Student: The target is the glycine cleavage system H protein.

Target sequence: MNTPSNLKYAKSDEWFDPATGKVGITDFAQSQLSDIVFVEILVEEGEDITAGKPIASVESVKASAEIYAPASGKVSKVNQGVVEKPELINSDPFGEAWLIQLDGGTAGDLMDSSAYEADSASRAH

Starting binder: SSHLAKVIHYIMQLAVKSPELLPQIAKLFNRVMAKLAGKLTKKQIEKVHELFDEFMREATKVKRSEKDPEKMAAKIRKARDEKMKELREFLASQ

Modelled complex:
């Protein structure tokens, strides 16, 4: 599993980049879901959001997942590219498959990469 | 409409790739259609369900009757391509 050290991580398997304000789901999450065929972004550009609110949903053959905001802030951008190509979540979860970008994002209760690796490993089969 | 066709194509491609998962693919289709329904006309919803049901019946028949994995995938792919052609033609007429 890939867990970039520059990101912060939620227990619900979201990542937050404090440098860029981008948000996505982790390599662990996409691996548990398998092939993702549908992504819906539940928030709009300009919207103020609070950590813990639903921001997206994803569908795979294994499961449906709601994706929650790992930080509070204003949505500055929504990634239509991942809506058009949901498979990017499987192939490039930390790069092209970011979901939203927050302006002035204030992180919630997030883990660093080593804490997240320990947490996700305890949930792996 | 091009988004709808892409999504349905991706779901049918799962049947080509993993025909052992046909029941789960049917459940996935229903979940996705529930999320798309508010953005679709009644005619679009009915047509997509009709074509998907026809595809699933053919894919199920192929899985039961064709045991060579390569020939099975090719037959399911052909069924997908036929139904996707019909879907795209329907959407273009809307």
């Amino acid at each position: 599993m890939n867990t970039p050290s520059n990101l912060k991580y939620a227990k619900s398997d979201e990542w937050f980049d404090p440098a860029t304000g981008k948000v996505g789901i982790t390599d662990f999450a996409q691996s548990q879901l398998s092939d993702i065929v549908f992504v819906e972004i539940l928030v709009e550009e300009g919207e103020d959001i609070t950590a813990g609110k639903p921001i997206a949903s994803v569908e795979s053959v294994k499961a449906s997942a709601e994706i929650y905001a790992p930080a509070s802030g204003k949505v500055s951008k929504v990634n239509q590219g991942v809506v058009e190509k949901p498979e990017l979540i499987n192939s490039d979860p930390f790069g092209e498959a970011w979901l939203i970008q927050l302006d002035g994002g204030t992180a919630g209760d997030l883990m660093d990469s080593s804490a997240y690796e320990a947490d996700s490993a305890s949930r792996a089969h | 409409s091009s988004h709808l066709a892409k999504v349905i194509h991706y779901i049918m491609q799962l049947a080509v790739k993993s025909p052992e998962l046909l029941p789960q693919i049917a459940k996935l289709f229903n979940r996705v259609m529930a999320k798309l329904a508010g953005k679709l006309t009644k005619k679009q919803i009915e047509k997509v369900h009709e074509l998907f049901d026809e595809f699933m019946r053919e894919a199920t028949k192929v899985k039961r009757s064709e045991k060579d994995p390569e020939k099975m995938a090719a037959k399911i792919r052909k069924a997908r391509d036929e139904k996707m052609k019909e879907l795209r033609e329907f959407l273009a007429s809307q």

Every structure and outcome here is computed by a structure prediction model, and no binding has been measured.

What does L28Q do to the binder?

Tutor: It is predicted to be strongly deleterious. Leu28, on the binder's second helix, rests against the target's Val37, Glu59, Ser60 and Val61. With glutamine there, no reliable complex emerges, probably because a polar amide suits that partly greasy pocket poorly.

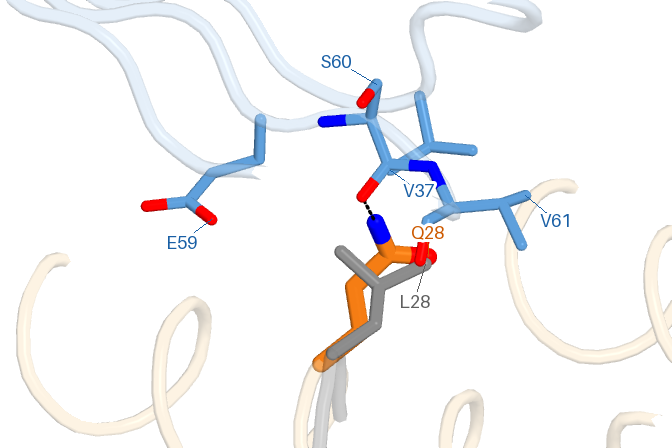
L28Q near target Val37, Glu59, Ser60 and Val61, with the old side chain gray, the new one orange and target residues blue. The close-ups each come from a single predicted structure, whose polar contacts are dashed; the text follows the consensus of the predictions, so the two can differ.

Student: What about K6P with L28F?

Tutor: Predicted binding is greatly reduced, and the binder's placement becomes uncertain. Its Lys6 only grazes target Glu84, but proline could distort the first helix, while phenylalanine may crowd the pocket Leu28 fills. Either could be responsible.

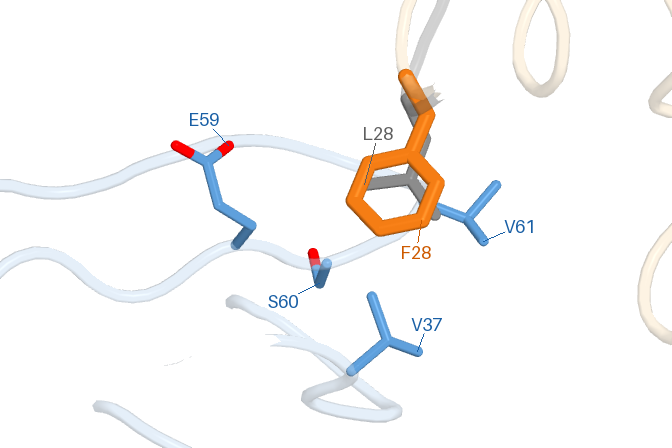
L28F beside target Val37, Glu59, Ser60 and Val61.

Student: And Y10W together with V32L?

Tutor: That candidate is expected to be a much weaker binder. On the first helix, Tyr10 lies against target Val37 and hydrogen-bonds to target Glu87; tryptophan merely leans on Glu87. On the second, Leu32 keeps valine's contacts with target Phe38 and Glu59, but binder Leu28 loses Glu59. Extra bulk at either site may disturb the fit.

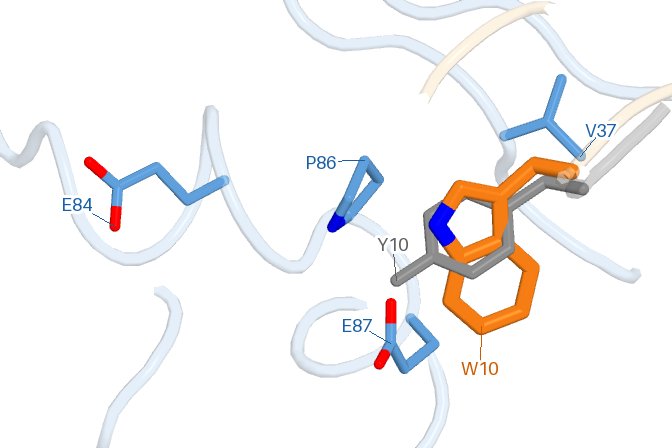
Y10W with target Val37, Glu84, Pro86 and Glu87.

Student: How does K17R plus K35Y fare?

Tutor: It is predicted to bind far more weakly, with no dependable docking. Binder Lys17 forms a salt bridge with target Asp35, which arginine could in principle preserve. Binder Lys35 lies along target Phe38 and Glu59, hydrogen-bonds to Ser57 and pairs with Glu59's charge. Tyrosine cannot supply that salt bridge, making it the likelier culprit, though the changes come together.

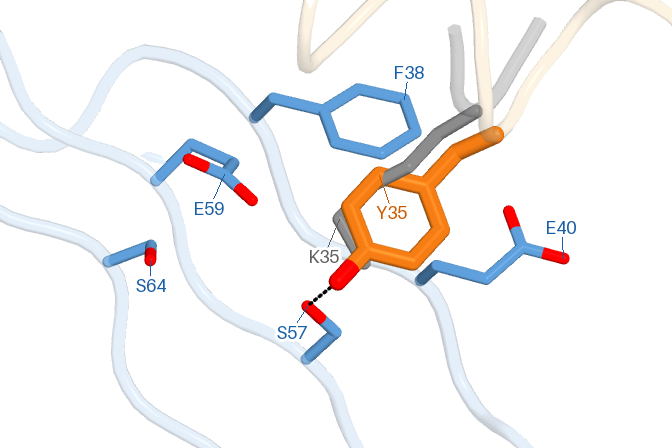
K35Y among target Phe38, Glu40, Ser57, Glu59 and Ser64.

Student: What happens with L36F?

Tutor: The change is predicted to be neutral. Either side chain at this second-helix position meets target Phe38, although with the ring present, binder Val32 loses its own contact there. The parent stays.

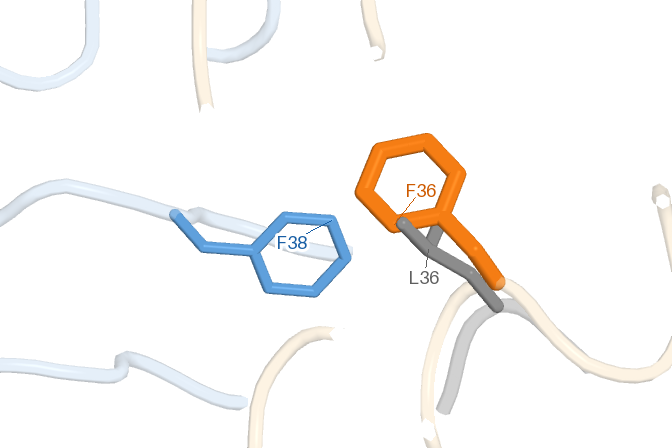
L36F next to target Phe38.

Student: What if Q24I is combined with K35E?

Tutor: Predicted binding falls sharply, and no convincing arrangement is found. Binder Gln24 only brushes target Val61, so it has little contact to lose. Reversing the charge at binder position 35 would put an acid beside target Glu59, plausibly turning attraction into repulsion, but that effect is not isolated.

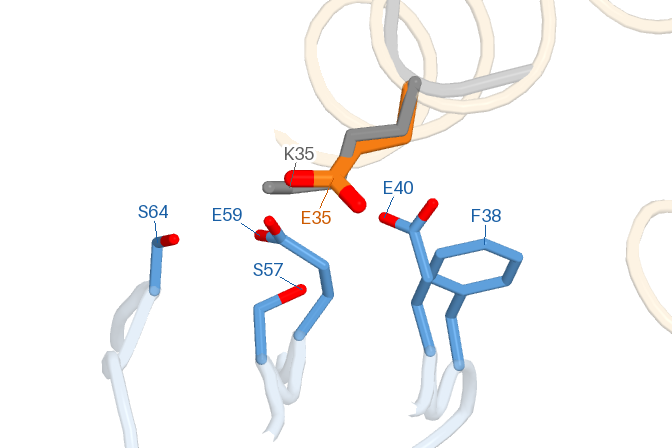
K35E overlaid on the parent's pose, near target Phe38, Glu40, Ser57, Glu59 and Ser64.

Student: And R31W by itself?

Tutor: It is predicted to bind much worse. From the second helix, Arg31 touches target Glu59 and Ser64, makes a salt bridge with Glu59 and hydrogen-bonds to the backbone of Ser60. Tryptophan is rigid and uncharged, which may explain why the model cannot settle on a complex.

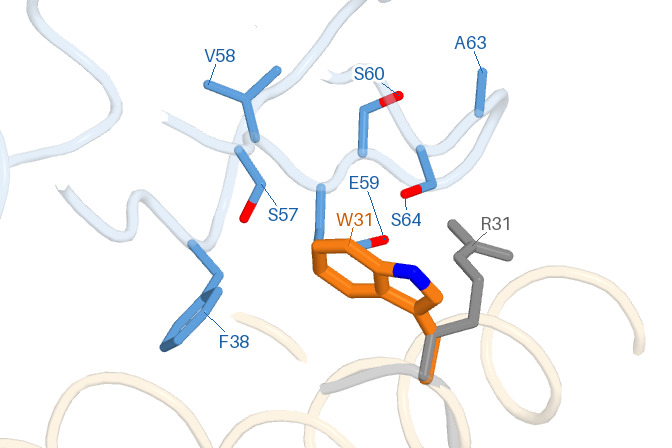
R31W overlaid on the parent's pose, near target Phe38, Glu59, Ser60 and Ser64.

Student: What comes of V32T with K39I?

Tutor: A much weaker binder is expected. At binder position 32, threonine retains target Phe38 but loses Glu59, and its hydroxyl may sit badly where valine offers a methyl. Neither lysine nor isoleucine at binder position 39 steadily touches the target, though an indirect effect remains possible.

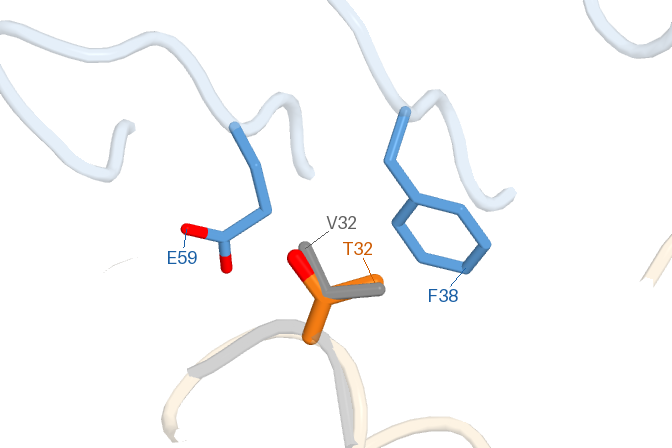
V32T beside target Phe38 and Glu59.

Student: How about L21Y and K35R?

Tutor: Together they are predicted to be deleterious. Leu21, in the loop between the binder's helices, touches target Val61, whereas tyrosine finds no lasting partner. Arg35 keeps lysine's interactions and adds a salt bridge to target Glu40, and binder His3 now meets target Val83. The lost loop contact may outweigh these gains.

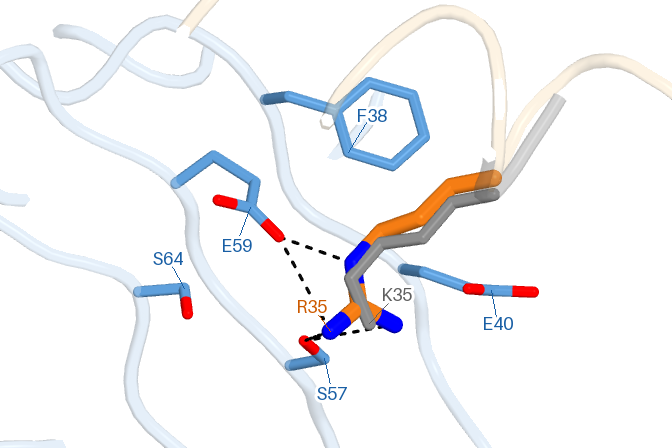
K35R with target Phe38, Glu40, Ser57, Glu59 and Ser64.

Student: What does Y10M give?

Tutor: This candidate is predicted to bind more tightly, and it becomes the parent. Methionine keeps the contact with target Val37 while giving up tyrosine's hydrogen bond to target Glu87, which now forms a salt bridge with binder Lys6. A slimmer hydrophobic side chain seems to suit this spot, perhaps leaving room for that charge pair.

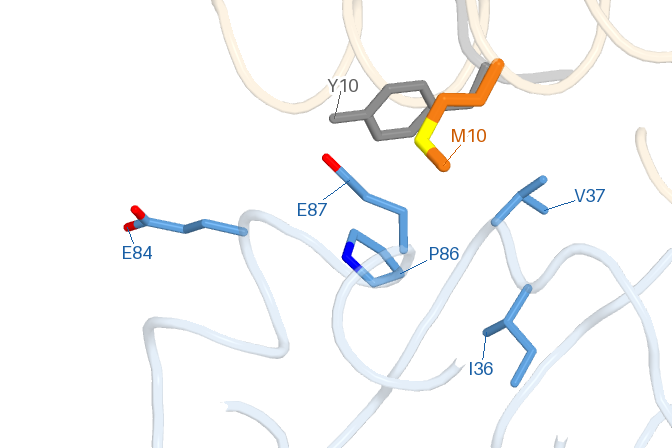
Y10M near target Ile36, Val37, Glu84, Pro86 and Glu87.

Student: And H9F with M10L on that parent?

Tutor: Predicted binding is improved, so both changes are carried forward. Binder Leu10 reaches target Pro86 as well as Val37, extending the nonpolar contact. Its neighbour at position 9 has no consistent target contact as either histidine or phenylalanine. Leucine offers the more visible explanation, but its contribution cannot be separated from that of Phe9.

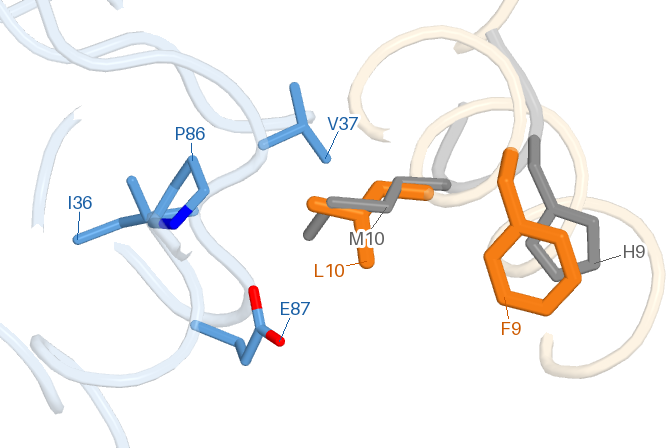
M10L and H9F, with target Ile36, Val37, Pro86 and Glu87.

Student: What is the effect of V32M?

Tutor: It is predicted to be highly deleterious. Methionine still touches target Phe38 and Glu59, and binder His3 picks up Phe38. However, the binder's Val7, Leu14 and Leu28 lose target Phe38, Val37 and Glu59, respectively. The longer side chain may act as a wedge, shifting both helices.

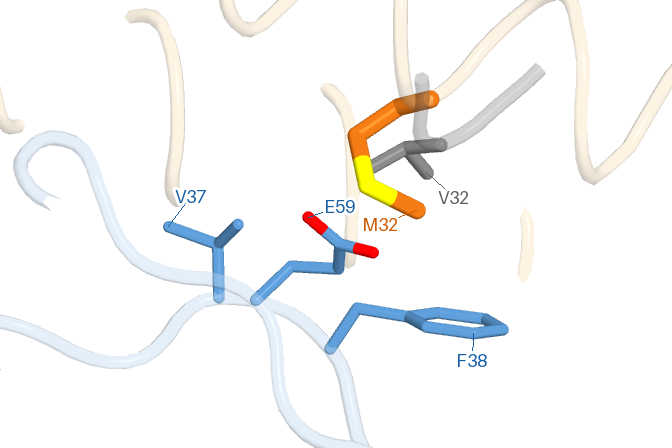
V32M among target Val37, Phe38 and Glu59.

Student: What about L36F in this background?

Tutor: Predicted binding is essentially unchanged, and the parent is kept. The ring still meets target Phe38. Binder Arg31 gains a hydrogen bond to target Ser64 and binder Lys35 a salt bridge to target Glu40, while the binder's Val7, Leu14 and Leu21 lose target Phe38, Val37 and Val61. The gains and losses apparently balance.

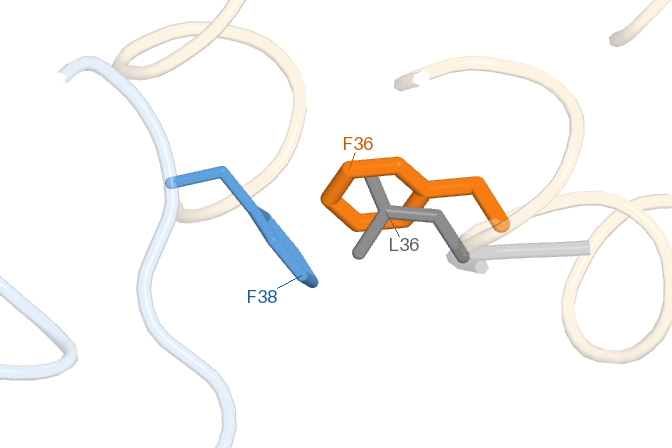
L36F alongside target Phe38.

Student: How does L28M do?

Tutor: It is expected to be a weaker binder. Methionine holds on to target Val37, Ser60 and Val61 but loses Glu59. Considering glutamine too, the pocket seems to prefer leucine's branched shape as well as its hydrophobicity.

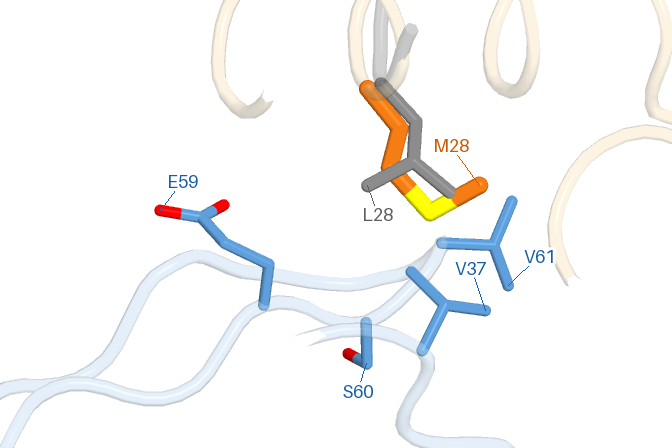
L28M against target Val37, Glu59, Ser60 and Val61.

Student: And the pair H3N and I11D?

Tutor: It is predicted to bind worse. In the parent's first helix, His3 hydrogen-bonds to the backbone of target Val83, and Ile11 rests on target Val37. Asparagine only skims target Phe38 and Val83, aspartate hardly reaches Val37, and binder Val7 loses Phe38. An acid is probably a poor partner for valine, but either change could matter.

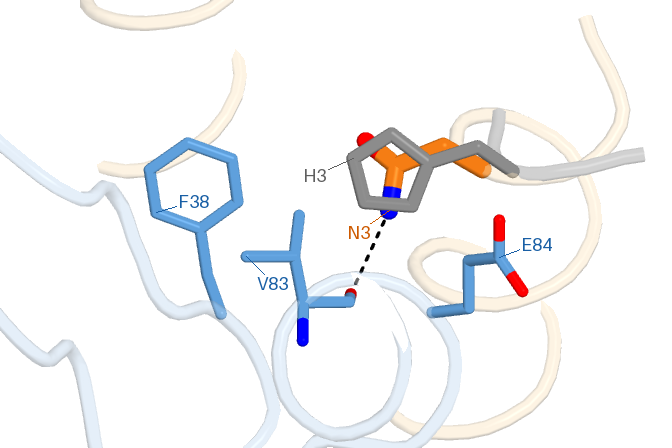
H3N near target Phe38, Val83 and Glu84.

Student: What does K35R do alone?

Tutor: It is predicted to be neutral, so Lys35 stays. Arginine preserves the contacts with target Phe38, Ser57 and Glu59 and adds a salt bridge to Glu40, while binder Arg31 hydrogen-bonds to target Ser64. The additions bring no clear benefit. This points toward L21Y as the cost in the earlier pair, although the parent differs.

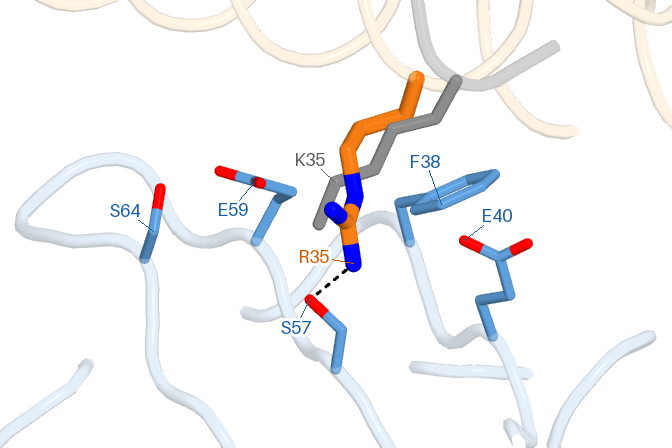
K35R beside target Phe38, Glu40, Ser57, Glu59 and Ser64.

Student: And K35V?

Tutor: Predicted binding is drastically reduced, leaving no trustworthy complex. Valine is too short to mimic lysine and offers nothing polar to target Ser57 or Glu59. Along with the arginine, tyrosine and glutamate candidates, this suggests that the position needs both length and positive charge.

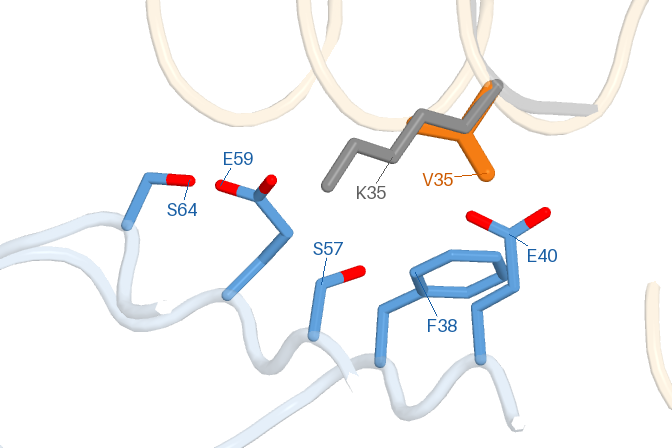
K35V overlaid on the parent's pose, near target Phe38, Glu40, Ser57, Glu59 and Ser64.

Student: What happens when L10H accompanies R31M?

Tutor: The candidate is predicted to bind far more weakly. Binder His10 keeps target Val37 but loses Pro86, and binder Lys6 no longer pairs with target Glu87. Binder Met31 scarcely touches target Glu59, forfeiting arginine's salt bridge and its hydrogen bond to the Ser60 backbone. Binder Lys35 gains a salt bridge to target Glu40, but losses on both helices apparently dominate.

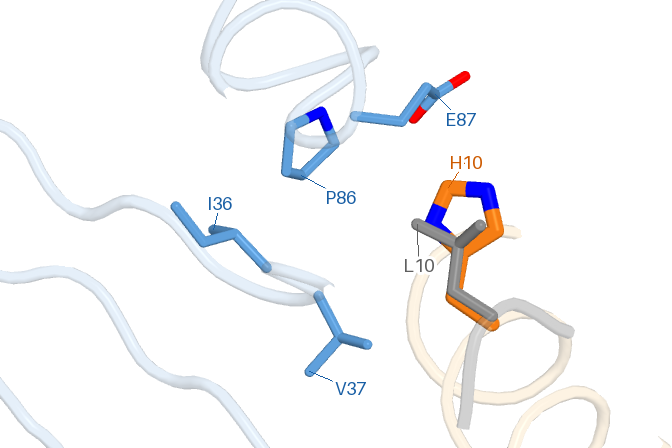
L10H with target Ile36, Val37, Pro86 and Glu87.

Student: How about I11Q with V32I?

Tutor: The pair is predicted to be deleterious. Binder Gln11, like the earlier aspartate, makes only glancing contact with target Val37. Binder Ile32 keeps target Phe38 and Glu59. Weaker hydrophobic packing at position 11 is a plausible cause, though isoleucine's extra bulk may contribute.

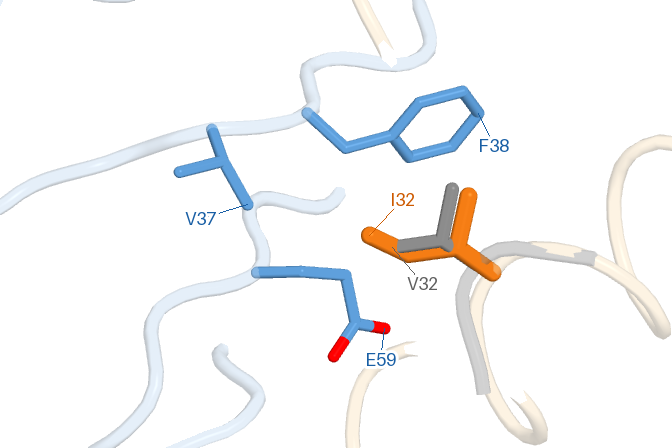
V32I next to target Val37, Phe38 and Glu59.

Student: Which design comes out best overall?

Tutor: The one with H9F and Y10L relative to the start, reached by way of Met10. It is predicted to bind far better than the starting binder, with a confidently modelled interface.

Final sequence: SSHLAKVIFLIMQLAVKSPELLPQIAKLFNRVMAKLAGKLTKKQIEKVHELFDEFMREATKVKRSEKDPEKMAAKIRKARDEKMKELREFLASQ

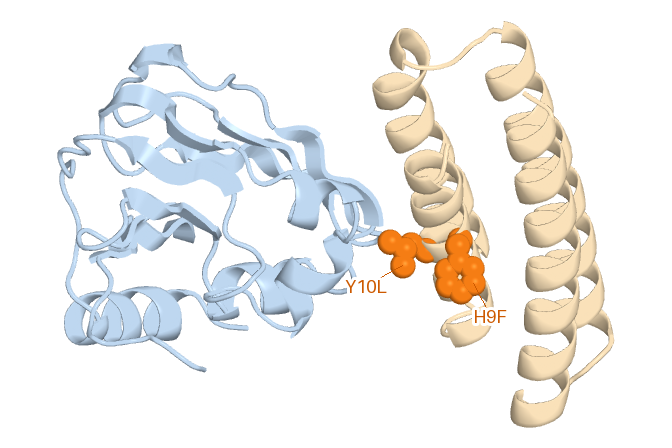
The final complex, with the target pale blue, the binder pale orange and side chains that differ from the start as orange spheres.

Student: So what does this target want from a binder?

Tutor: The predictions favor close-fitting aliphatic side chains over the target's Val37, Phe38 and Val61, supplied by the binder's Val7, Leu10, Ile11, Leu14, Leu21, Leu28, Val32 and Leu36. Position 10 does better with methionine than tyrosine, and best with leucine accompanied by Phe9. Position 28 favors leucine and position 32 valine, while position 36 also accepts phenylalanine.

Around that patch, they favor positive charges facing the target's acids. Binder Arg31 and a lysine or arginine at position 35 engage target Glu59, binder Lys17 meets target Asp35, and binder Lys6 meets target Glu87. Binder His3 adds a hydrogen bond to the backbone of target Val83.

They argue against removing the charge at binder positions 31 or 35, enlarging Val32 and making Leu28 polar. Polar residues at 11 or 32, tyrosine at 21 and proline in the first helix also look unfavorable, though those appear only in paired changes.